The binder covered a surface of the RES domain-containing protein from Mastigocoleus where strands and loops meet helices, and where hydrophobic side chains lie among polar and charged ones. The starting design, a 76-residue minibinder, lay against this surface mainly through helix 3, with some contact from helix 1.

Target sequence: MVKIASPSPENLFRAKPLHYTLSQGESICRIFRPHPEYYPKPLTFRYWGPCGRFDHHCGGLCFPCHKELEIKQDYDPHRGILYAALKFSCCLVEVFSQTLPLIEITDHQVVLLTAKRDLMLLDIRDQGAMRAGANEASLAKTDRRNITQAWSRCFYQEKAIYSEIDGIIYRSAHNNEDSIVFYERAKDYLTYDPNTDVLSLQDKQLRGLIYKAAEENNLIVKFTTNERLQISN

Starting binder sequence: MLDDLSEDELFENFGEIDLSGLSEEEQQEFLKEAFKAMAKVAKRTGSTSLLTAVKAFVHQFFDGPKKPKDLDELLE

Modelled complex:
Amino acid sequence: MVKIASPSPENLFRAKPLHYTLSQGESICRIFRPHPEYYPKPLTFRYWGPCGRFDHHCGGLCFPCHKELEIKQDYDPHRGILYAALKFSCCLVEVFSQTLPLIEITDHQVVLLTAKRDLMLLDIRDQGAMRAGANEASLAKTDRRNITQAWSRCFYQEKAIYSEIDGIIYRSAHNNEDSIVFYERAKDYLTYDPNTDVLSLQDKQLRGLIYKAAEENNLIVKFTTNERLQISN
Amino acid sequence: MLDDLSEDELFENFGEIDLSGLSEEEQQEFLKEAFKAMAKVAKRTGSTSLLTAVKAFVHQFFDGPKKPKDLDELLE
């Protein structure tokens, strides 16, 4: 069994990080479920956590990500997070990760986000995790979220080592395609046009893409009528 | 020809197109020309949903540095 380690001062001082530039004008892909309170817009950064693999929130309990607790999540007014991917298929496996191979599409939407300036990402793909100071190339694939979150806080805070990065690029644990996470530093430098960059996954013009991506990833697609969203208000 | 297909037919049936007989370079050129054709249809018809769909297709088949510049300009 491979044991991934938390950040250590010795590893941090020896890091020789790799970076990836998302150039101004380049776009990336995100799939989300709209929610009037928690995700009212496609570009809503999440300031509570940590919950996700590379969340960098400083403390707090993230049990509302687990339906068993209805306690208000700790809010971190300084640290927001947003997940995306380069490929549409990567968005699918990331969003539906808990039910794979099933892709049960309800009111999900895709948004194409565009960088308004060069965005600097720490590159932890392949050899990049070791170059960042980890003890395993598989940092992004471990299920030990307390460890990946500790690394994300470290990457965010240690600007002398990693630069003032806008986020991380890493391989998806689910299909090995490229995932991106953005820190709130990037929030004013991502944009989208609500008329031409957002589309429901129920739209027939995406059907061929969805089935092709599912075939390539051995997924089962189900389109489900969302009764919560059939009310015209 | 791509000119003979409606945008609905191309995108709805895209998953049935067999590219396996083409080299990687031939597949990339086919995809580039197909998406350019659909982008032009979207602009002529004013279809924002088709334009968005083409952008999503591009993200599936063209990684950032490989995205053709002329296709990118059409999607603006």
């Amino acid at each position: 069994m491979v044991k991934i380690a938390s950040p250590s001062p010795e590893n941090l001082f020896r890091a020789k990080p790799l970076h990836y530039t998302l150039s101004q004008g380049e776009s990336i892909c995100r799939i989300f479920r709209p929610h009037p309170e928690y995700y009212p817009k496609p570009l809503t950064f999440r300031y509570w956590g940590p919950c996700g693999r590379f969340d960098h929130h400083c403390g707090g309990l993230c049990f509302p990500c687990h339906k068993e607790l209805e306690i208000k999540q700790d809010y971190d007014p300084h640290r927001g997070i947003l997940y995306a991917a380069l490929k549409f298929s990567c968005c699918l496996v990331e969003v539906f990760s808990q039910t794979l191979p099933l892709i049960e599409i309800t009111d999900h939407q895709v948004v194409l986000l565009t960088a308004k300036r060069d965005l600097m990402l720490l590159d932890i793909r392949d050899q990049g995790a070791m170059r960042a100071g980890a003890n395993e190339a598989s940092l992004a694939k471990t299920d030990r979220r307390n460890i990946t979150q500790a690394w994300s806080r470290c990457f965010y805070q240690e600007k002398a080592i990693y630069s003032e990065i806008d986020g991380i690029i890493y391989r998806s644990a689910h299909n090995n395609e490229d995932s991106i996470v953005f820190y709130e530093r990037a929030k004013d430098y991502l944009t989208y046009d609500p008329n031409t960059d957002v589309l429901s996954l129920q739209d027939k013009q995406l059907r061929g893409l969805i089935y092709k991506a599912a075939e390539e990833n051995n997924l089962i697609v189900k389109f489900t009528t969302n009764e919560r969203l059939q009310i015209s208000n | 020809m791509l000119d003979d297909l409606s945008e609905d037919e191309l995108f709805e049936n895209f998953g049935e197109i067999d590219l396996s007989g083409l080299s990687e370079e031939e597949q990339q050129e086919f995809l580039k020309e197909a998406f350019k054709a659909m982008a032009k249809v979207a602009k002529r018809t004013g279809s924002t949903s088709l334009l968005t769909a083409v952008k999503a297709f591009v993200h599936q088949f063209f990684d950032g540095p490989k995205k053709p510049k002329d296709l990118d300009e059409l999607l603006e």

All structures were computer-generated, and all effects on binding were predicted from them rather than measured. Each mutant was made from and compared with the baseline, the best binder up to that point.

Asp8Lys+Lys55Arg altered binder residues that formed salt bridges, Asp8 in helix 1 with target Lys204 and Lys55 in helix 3 with target Asp197. With these mutations, affinity was predicted to decrease. Lys8 found no lasting partner, while Arg55 kept its salt bridge but lost the hydrogen bond to the backbone of target Thr196. Either loss could have contributed.

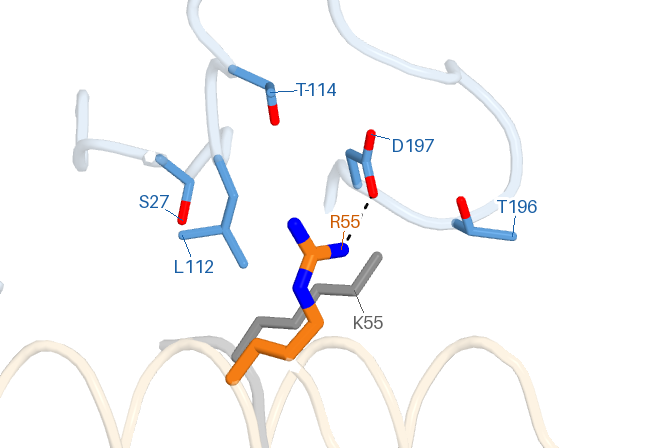
Lys55Arg near target Leu112, Thr196 and Asp197, with the old side chain gray, the new one orange and target residues blue. The close-ups each come from a single predicted structure, whose polar contacts are dashed; the text counts only contacts that most of the models share.

Thr52His replaced a helix 3 threonine that hydrogen-bonded to the backbone of target Thr196 and lay against Thr196 through Leu199. Where this mutation was made, predicted affinity fell steeply. The binder could no longer be placed reliably, so new contacts were unknown. Histidine was probably too bulky for this closely fitted site.

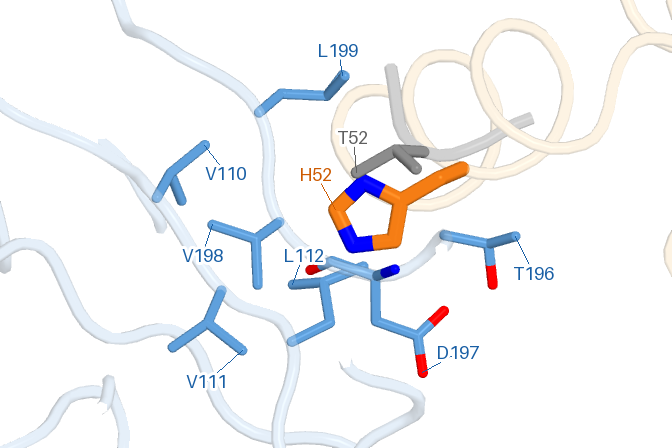
Thr52His beside target Thr196, Asp197, Val198 and Leu199.

Glu12Met+Gly15Ser changed helix 1, where Glu12 rested on target Lys204 and Gly15 grazed target Gly208, Lys212 and Glu215. Under these mutations, the modelled interface became neither appreciably stronger nor weaker, and the baseline was kept. Met12 still met target Lys204 and added a main-chain hydrogen bond with Gly208, while Ser15 reached target Tyr211 and Lys212. The added contacts apparently brought little net benefit.

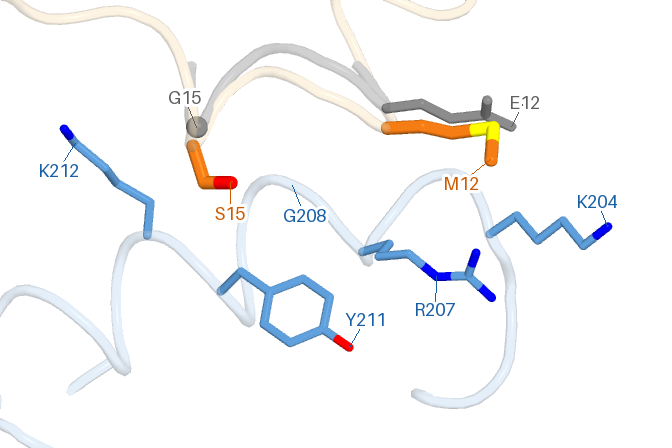
Glu12Met+Gly15Ser near target Lys204, Gly208, Tyr211 and Lys212.

Leu50Asn+Thr52His again replaced the threonine facing target Thr196 through Leu199, along with a helix 3 leucine that touched target Gln205 and hydrogen-bonded to it through its backbone. The pair was predicted to make the binder bind far worse. No reliable placement emerged. His52 alone had done the same, so the effect of Asn50 remained unknown.

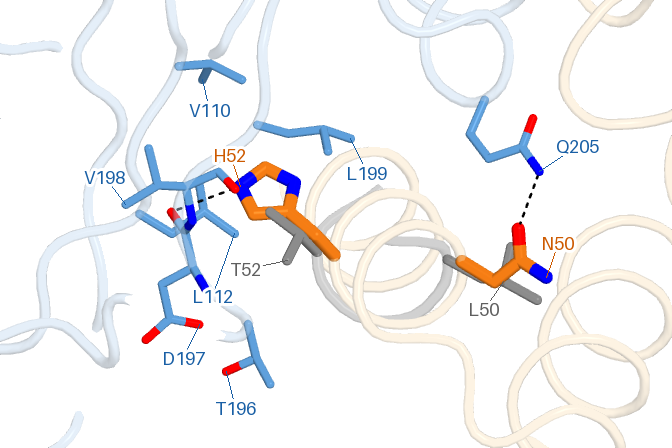
Leu50Asn+Thr52His with target Thr196 through Leu199 and Gln205.

Leu50Ile+Ala56Leu changed the leucine on target Gln205 and a helix 3 alanine that scarcely reached target Phe88, Leu112, Leu206 and Leu209. With both installed, the design was a superior binder in prediction and became the baseline. Ile50 stayed against target Gln205 without the backbone hydrogen bond, and Leu56 settled against target Val110, Leu112 and Leu206. Filling this hydrophobic hollow plausibly helped, although neither mutation was tested alone.

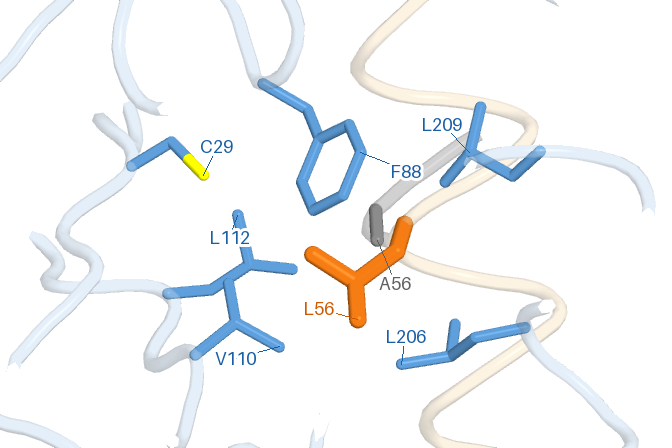
Ala56Leu among target Phe88, Val110, Leu112, Leu206 and Leu209.

Leu51Val+Phe57Glu altered helix 3, where Leu51 touched target Thr196 and Phe57 covered target Gly208 and Leu209. Computed affinity was flagged as sharply down. Val51 kept its contact, but Glu57 retained only target Leu209, and binder Phe11 lost a main-chain hydrogen bond with target Gly208. Placing a carboxylate on a nonpolar patch was a likely cost, though not separable from the change at position 51.

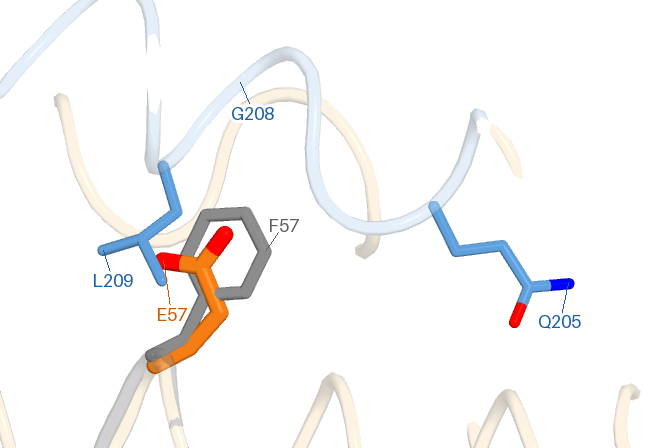
Phe57Glu near target Gln205, Gly208 and Leu209.

Lys66Leu replaced a binder loop residue that had no persistent contact with the target. With this change, affinity was expected to decrease greatly. Leu66 lay against target Ser27 and formed a main-chain hydrogen bond with it, while binder Leu51, Thr52 and His59 lost contact with target Thr196, Val198 and Ser27, respectively. Helix 3 may have been unsettled, but the mixed gains and losses did not explain so large a drop.

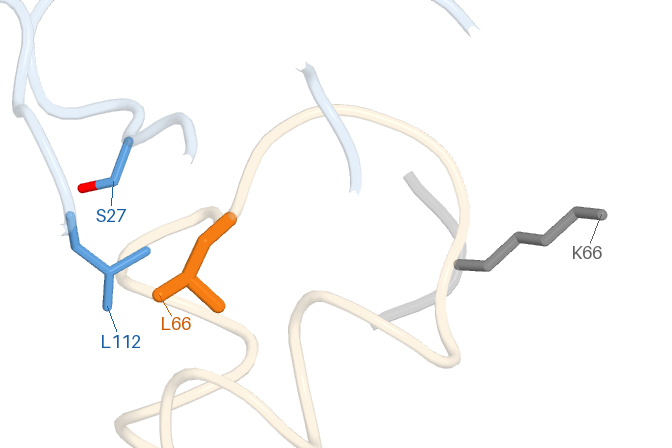
Lys66Leu near target Ser27 and Leu112, with the old binder superimposed on the new pose.

Leu56Val shortened the side chain lying against target Val110, Leu112 and Leu206. Where it was made, predicted affinity was roughly preserved, and Leu56 stayed in the baseline. Val56 kept those partners and also met target Phe88 and Leu209, suggesting that the hollow accepted either branched hydrophobic residue.

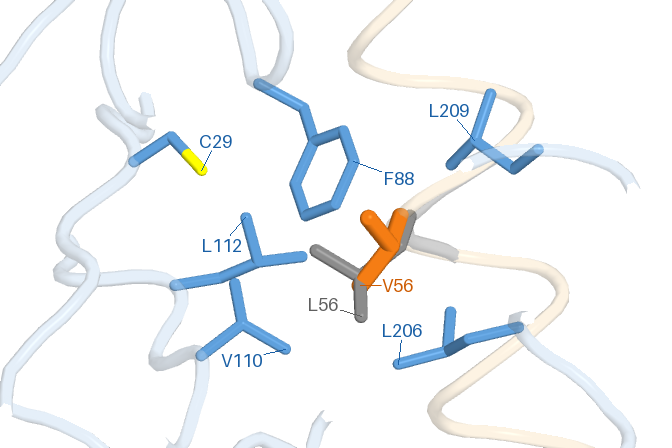
Leu56Val among target Phe88, Val110, Leu112, Leu206 and Leu209.

Phe57Trp+Phe61Ser changed the helix 3 rings that covered target Gly208 and Leu209 (from position 57) and Lys212 (from position 61). Under these mutations, the modelled interface became weaker. Trp57 extended to target Lys212, but Ser61 had no stable partner, and binder Phe11 and Phe14 lost contacts with target Gly208. The larger ring may have crowded helix 1, or the missing ring may have mattered more.

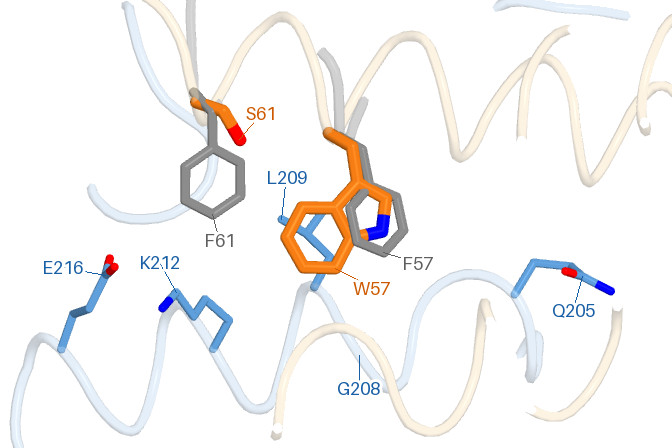
Phe57Trp+Phe61Ser near target Gly208, Leu209 and Lys212.

Thr48Val+Phe61Val replaced helix 3 residues resting on target Thr196 and Lys212, respectively. The pair was predicted to make binding far worse. Val48 kept its contact, Val61 only brushed its partner, and the binder shifted, with Phe11 and Phe14 losing contacts around target Gly208. As in the previous mutant, removing Phe61 may have deprived helix 1 of support, though neither mutant isolated this.

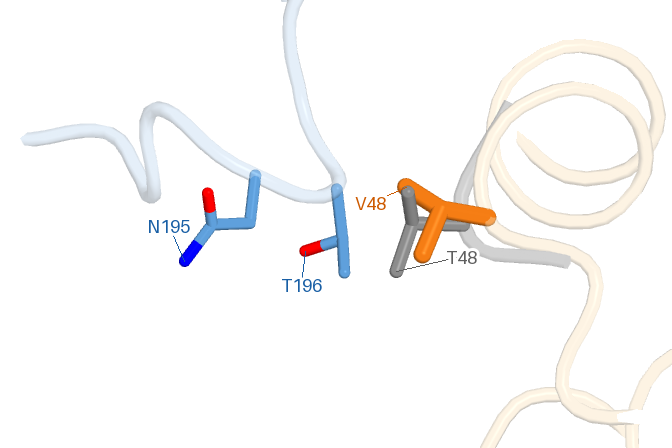
Thr48Val beside target Asn195 and Thr196.

Glu16Leu+Pro68Ser changed residues in helices 1 and 4, neither in sustained contact with the target. With both installed, the design was computed to be a better binder and became the baseline. Leu16 leaned on target Tyr211 and Ser68 grazed target Gly25, while binder Phe14 and Phe61 took over from Phe57 on target Leu209. Hydrophobic contact between leucine and the tyrosine ring was a plausible benefit, but Ser68 may also have contributed.

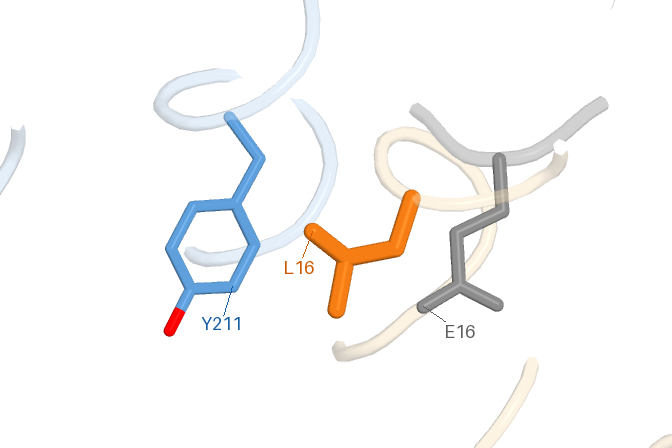
Glu16Leu beside target Tyr211.

Leu51Lys+Thr52Val replaced the leucine touching target Thr196 and the threonine hydrogen-bonded to that residue's backbone. With this pair, affinity was predicted to increase, and both were carried forward. Lys51 held no regular contact, while Val52 lay against target Thr196, Asp197 and Leu199 without the hydrogen bond. Valine, unlike histidine, matches threonine in size, so fit probably mattered more than the hydroxyl. Lysine may also have suited an exposed position.

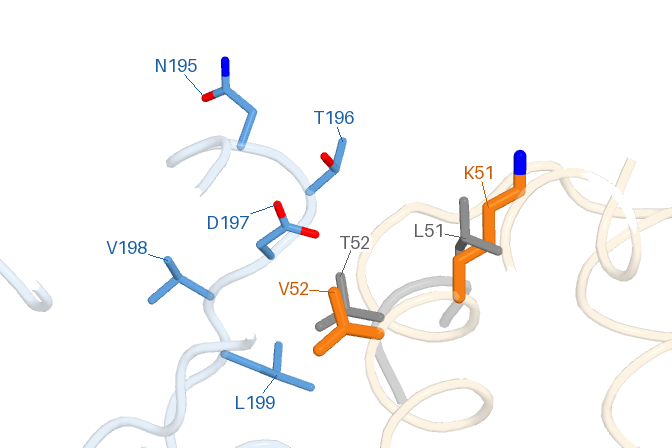
Leu51Lys+Thr52Val along target Asn195 through Leu199.

Ile50Lys replaced the isoleucine resting on target Gln205. Where it was made, predicted affinity climbed, giving a new baseline. Lys50 kept that contact and added a hydrogen bond to the same glutamine, which binder Ser49 now also lay against. Lysine probably suited the site because its long carbon chain could pack while its amine offered a polar partner.

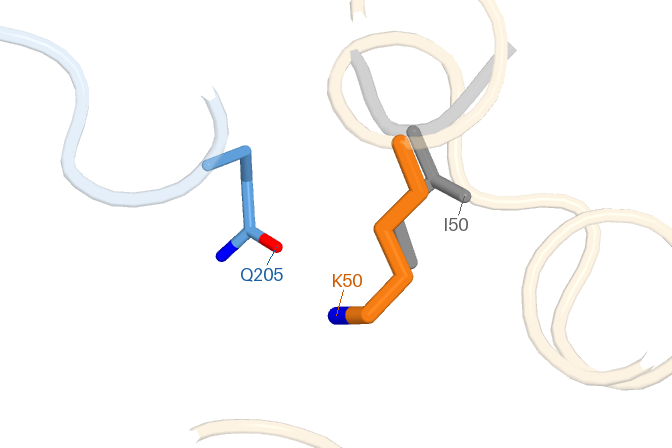
Ile50Lys beside target Gln205.

Leu19Gln+His59Asp changed a loop leucine that skimmed target Lys212 and a helix 3 histidine that hydrogen-bonded to target Ser27 while lying against Ser27, Cys29 and Leu112. Under these mutations, the modelled interface became much weaker. Gln19 hydrogen-bonded to target Lys212, and Asp59 kept the bond to target Ser27 but none of the ring's packing. A short, charged side chain probably fitted this partly nonpolar patch poorly, though a cost from Gln19 was not excluded.

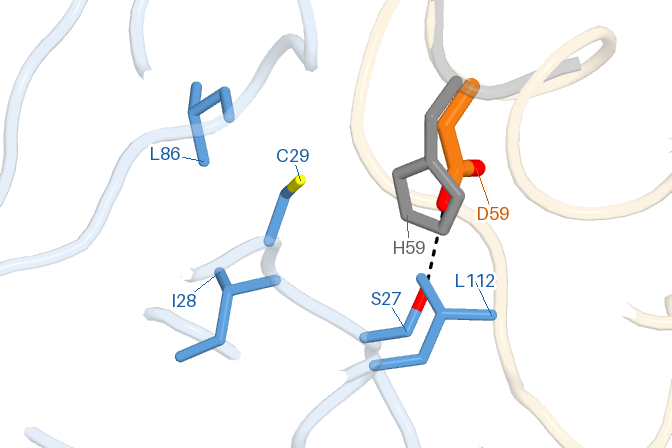
His59Asp near target Ser27, Cys29 and Leu112.

Phe11Gln+Gln60Tyr altered helices 1 and 3. Phe11 had touched target Gln205 and shared a main-chain hydrogen bond with Gly208, while Gln60 had hydrogen-bonded to target Ser89 and the backbone of Phe88 and Ser89. The pair was predicted to make the binder bind worse. Gln11 retained only target Gln205. Tyr60 spread over a broader patch and bonded to target Glu216, but gave up the glutamine's hydrogen bonds. The extra surface apparently did not repay the losses at one or both sites.

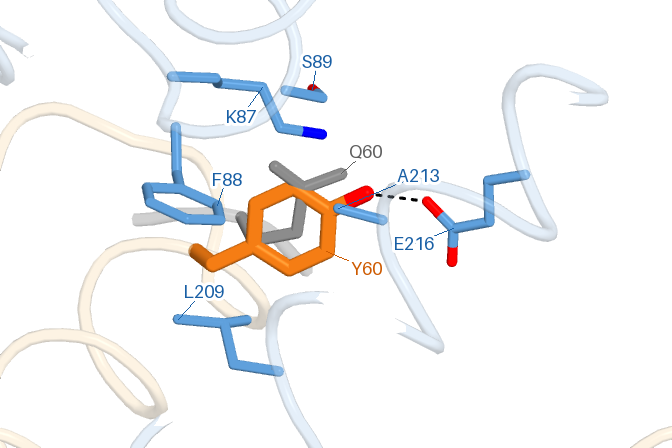
Gln60Tyr among target Lys87, Phe88, Ser89, Leu209, Ala213 and Glu216.

Phe11Thr+Leu19Glu replaced the phenylalanine engaging target Gln205 and Gly208 and the loop leucine just reaching target Lys212. Computed affinity was marked as far lower. Thr11 hardly met the target, and Glu19 formed a salt bridge with target Lys212 but sat near the like charge of Glu215. Loss of the ring and charge repulsion were both plausible causes.

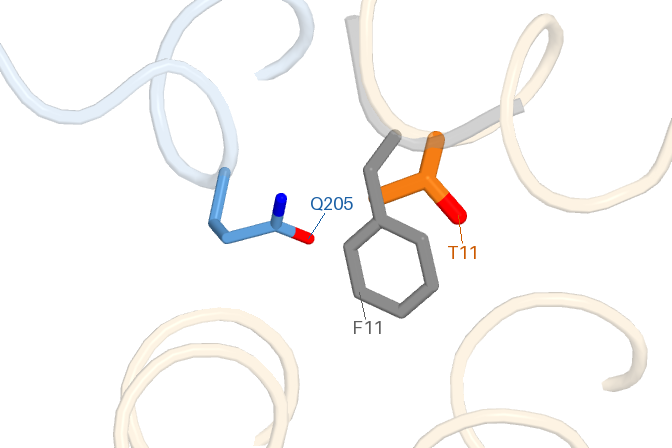
Phe11Thr beside target Gln205.

The best design overall was the baseline reached with Ile50Lys. Relative to the start it carried Glu16Leu+Leu50Lys+Leu51Lys+Thr52Val+Ala56Leu+Pro68Ser, and it was predicted to bind far better, through a confidently modelled interface.

Final binder sequence: MLDDLSEDELFENFGLIDLSGLSEEEQQEFLKEAFKAMAKVAKRTGSTSKKVAVKLFVHQFFDGPKKSKDLDELLE

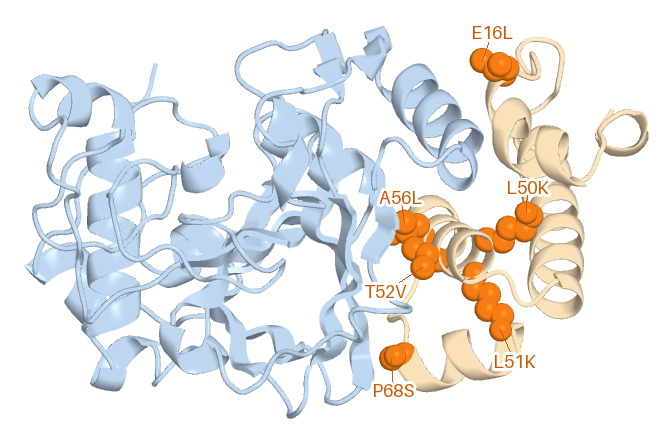
The final complex, with the target pale blue, the binder pale orange and side chains that differ from the start as orange spheres.

Taken together, the predictions favored a helix 3 with a compact residue at position 52 against target Thr196 and Leu199, leucine or valine at 56 against target Val110 and Leu112, and lysine at 50 for target Gln205. The favored designs also kept Lys55 paired with target Asp197, the His59 ring over target Ser27 and Leu112, and Gln60 bonded to target Phe88 and Ser89. Along the target helix from Gln205 to Lys212, they used phenylalanines at binder positions 11, 14 and 61 and a leucine at 16, although much of this evidence came from paired mutations.

The clearest things to avoid in the binder were histidine at 52 and leucine at 66, each predicted to be very damaging alone. Paired mutants further argued against acidic residues at 57 or 59, removal of the rings at 11 or 61, and trading established salt bridges or hydrogen bonds at 8, 55 and 60 for other contacts.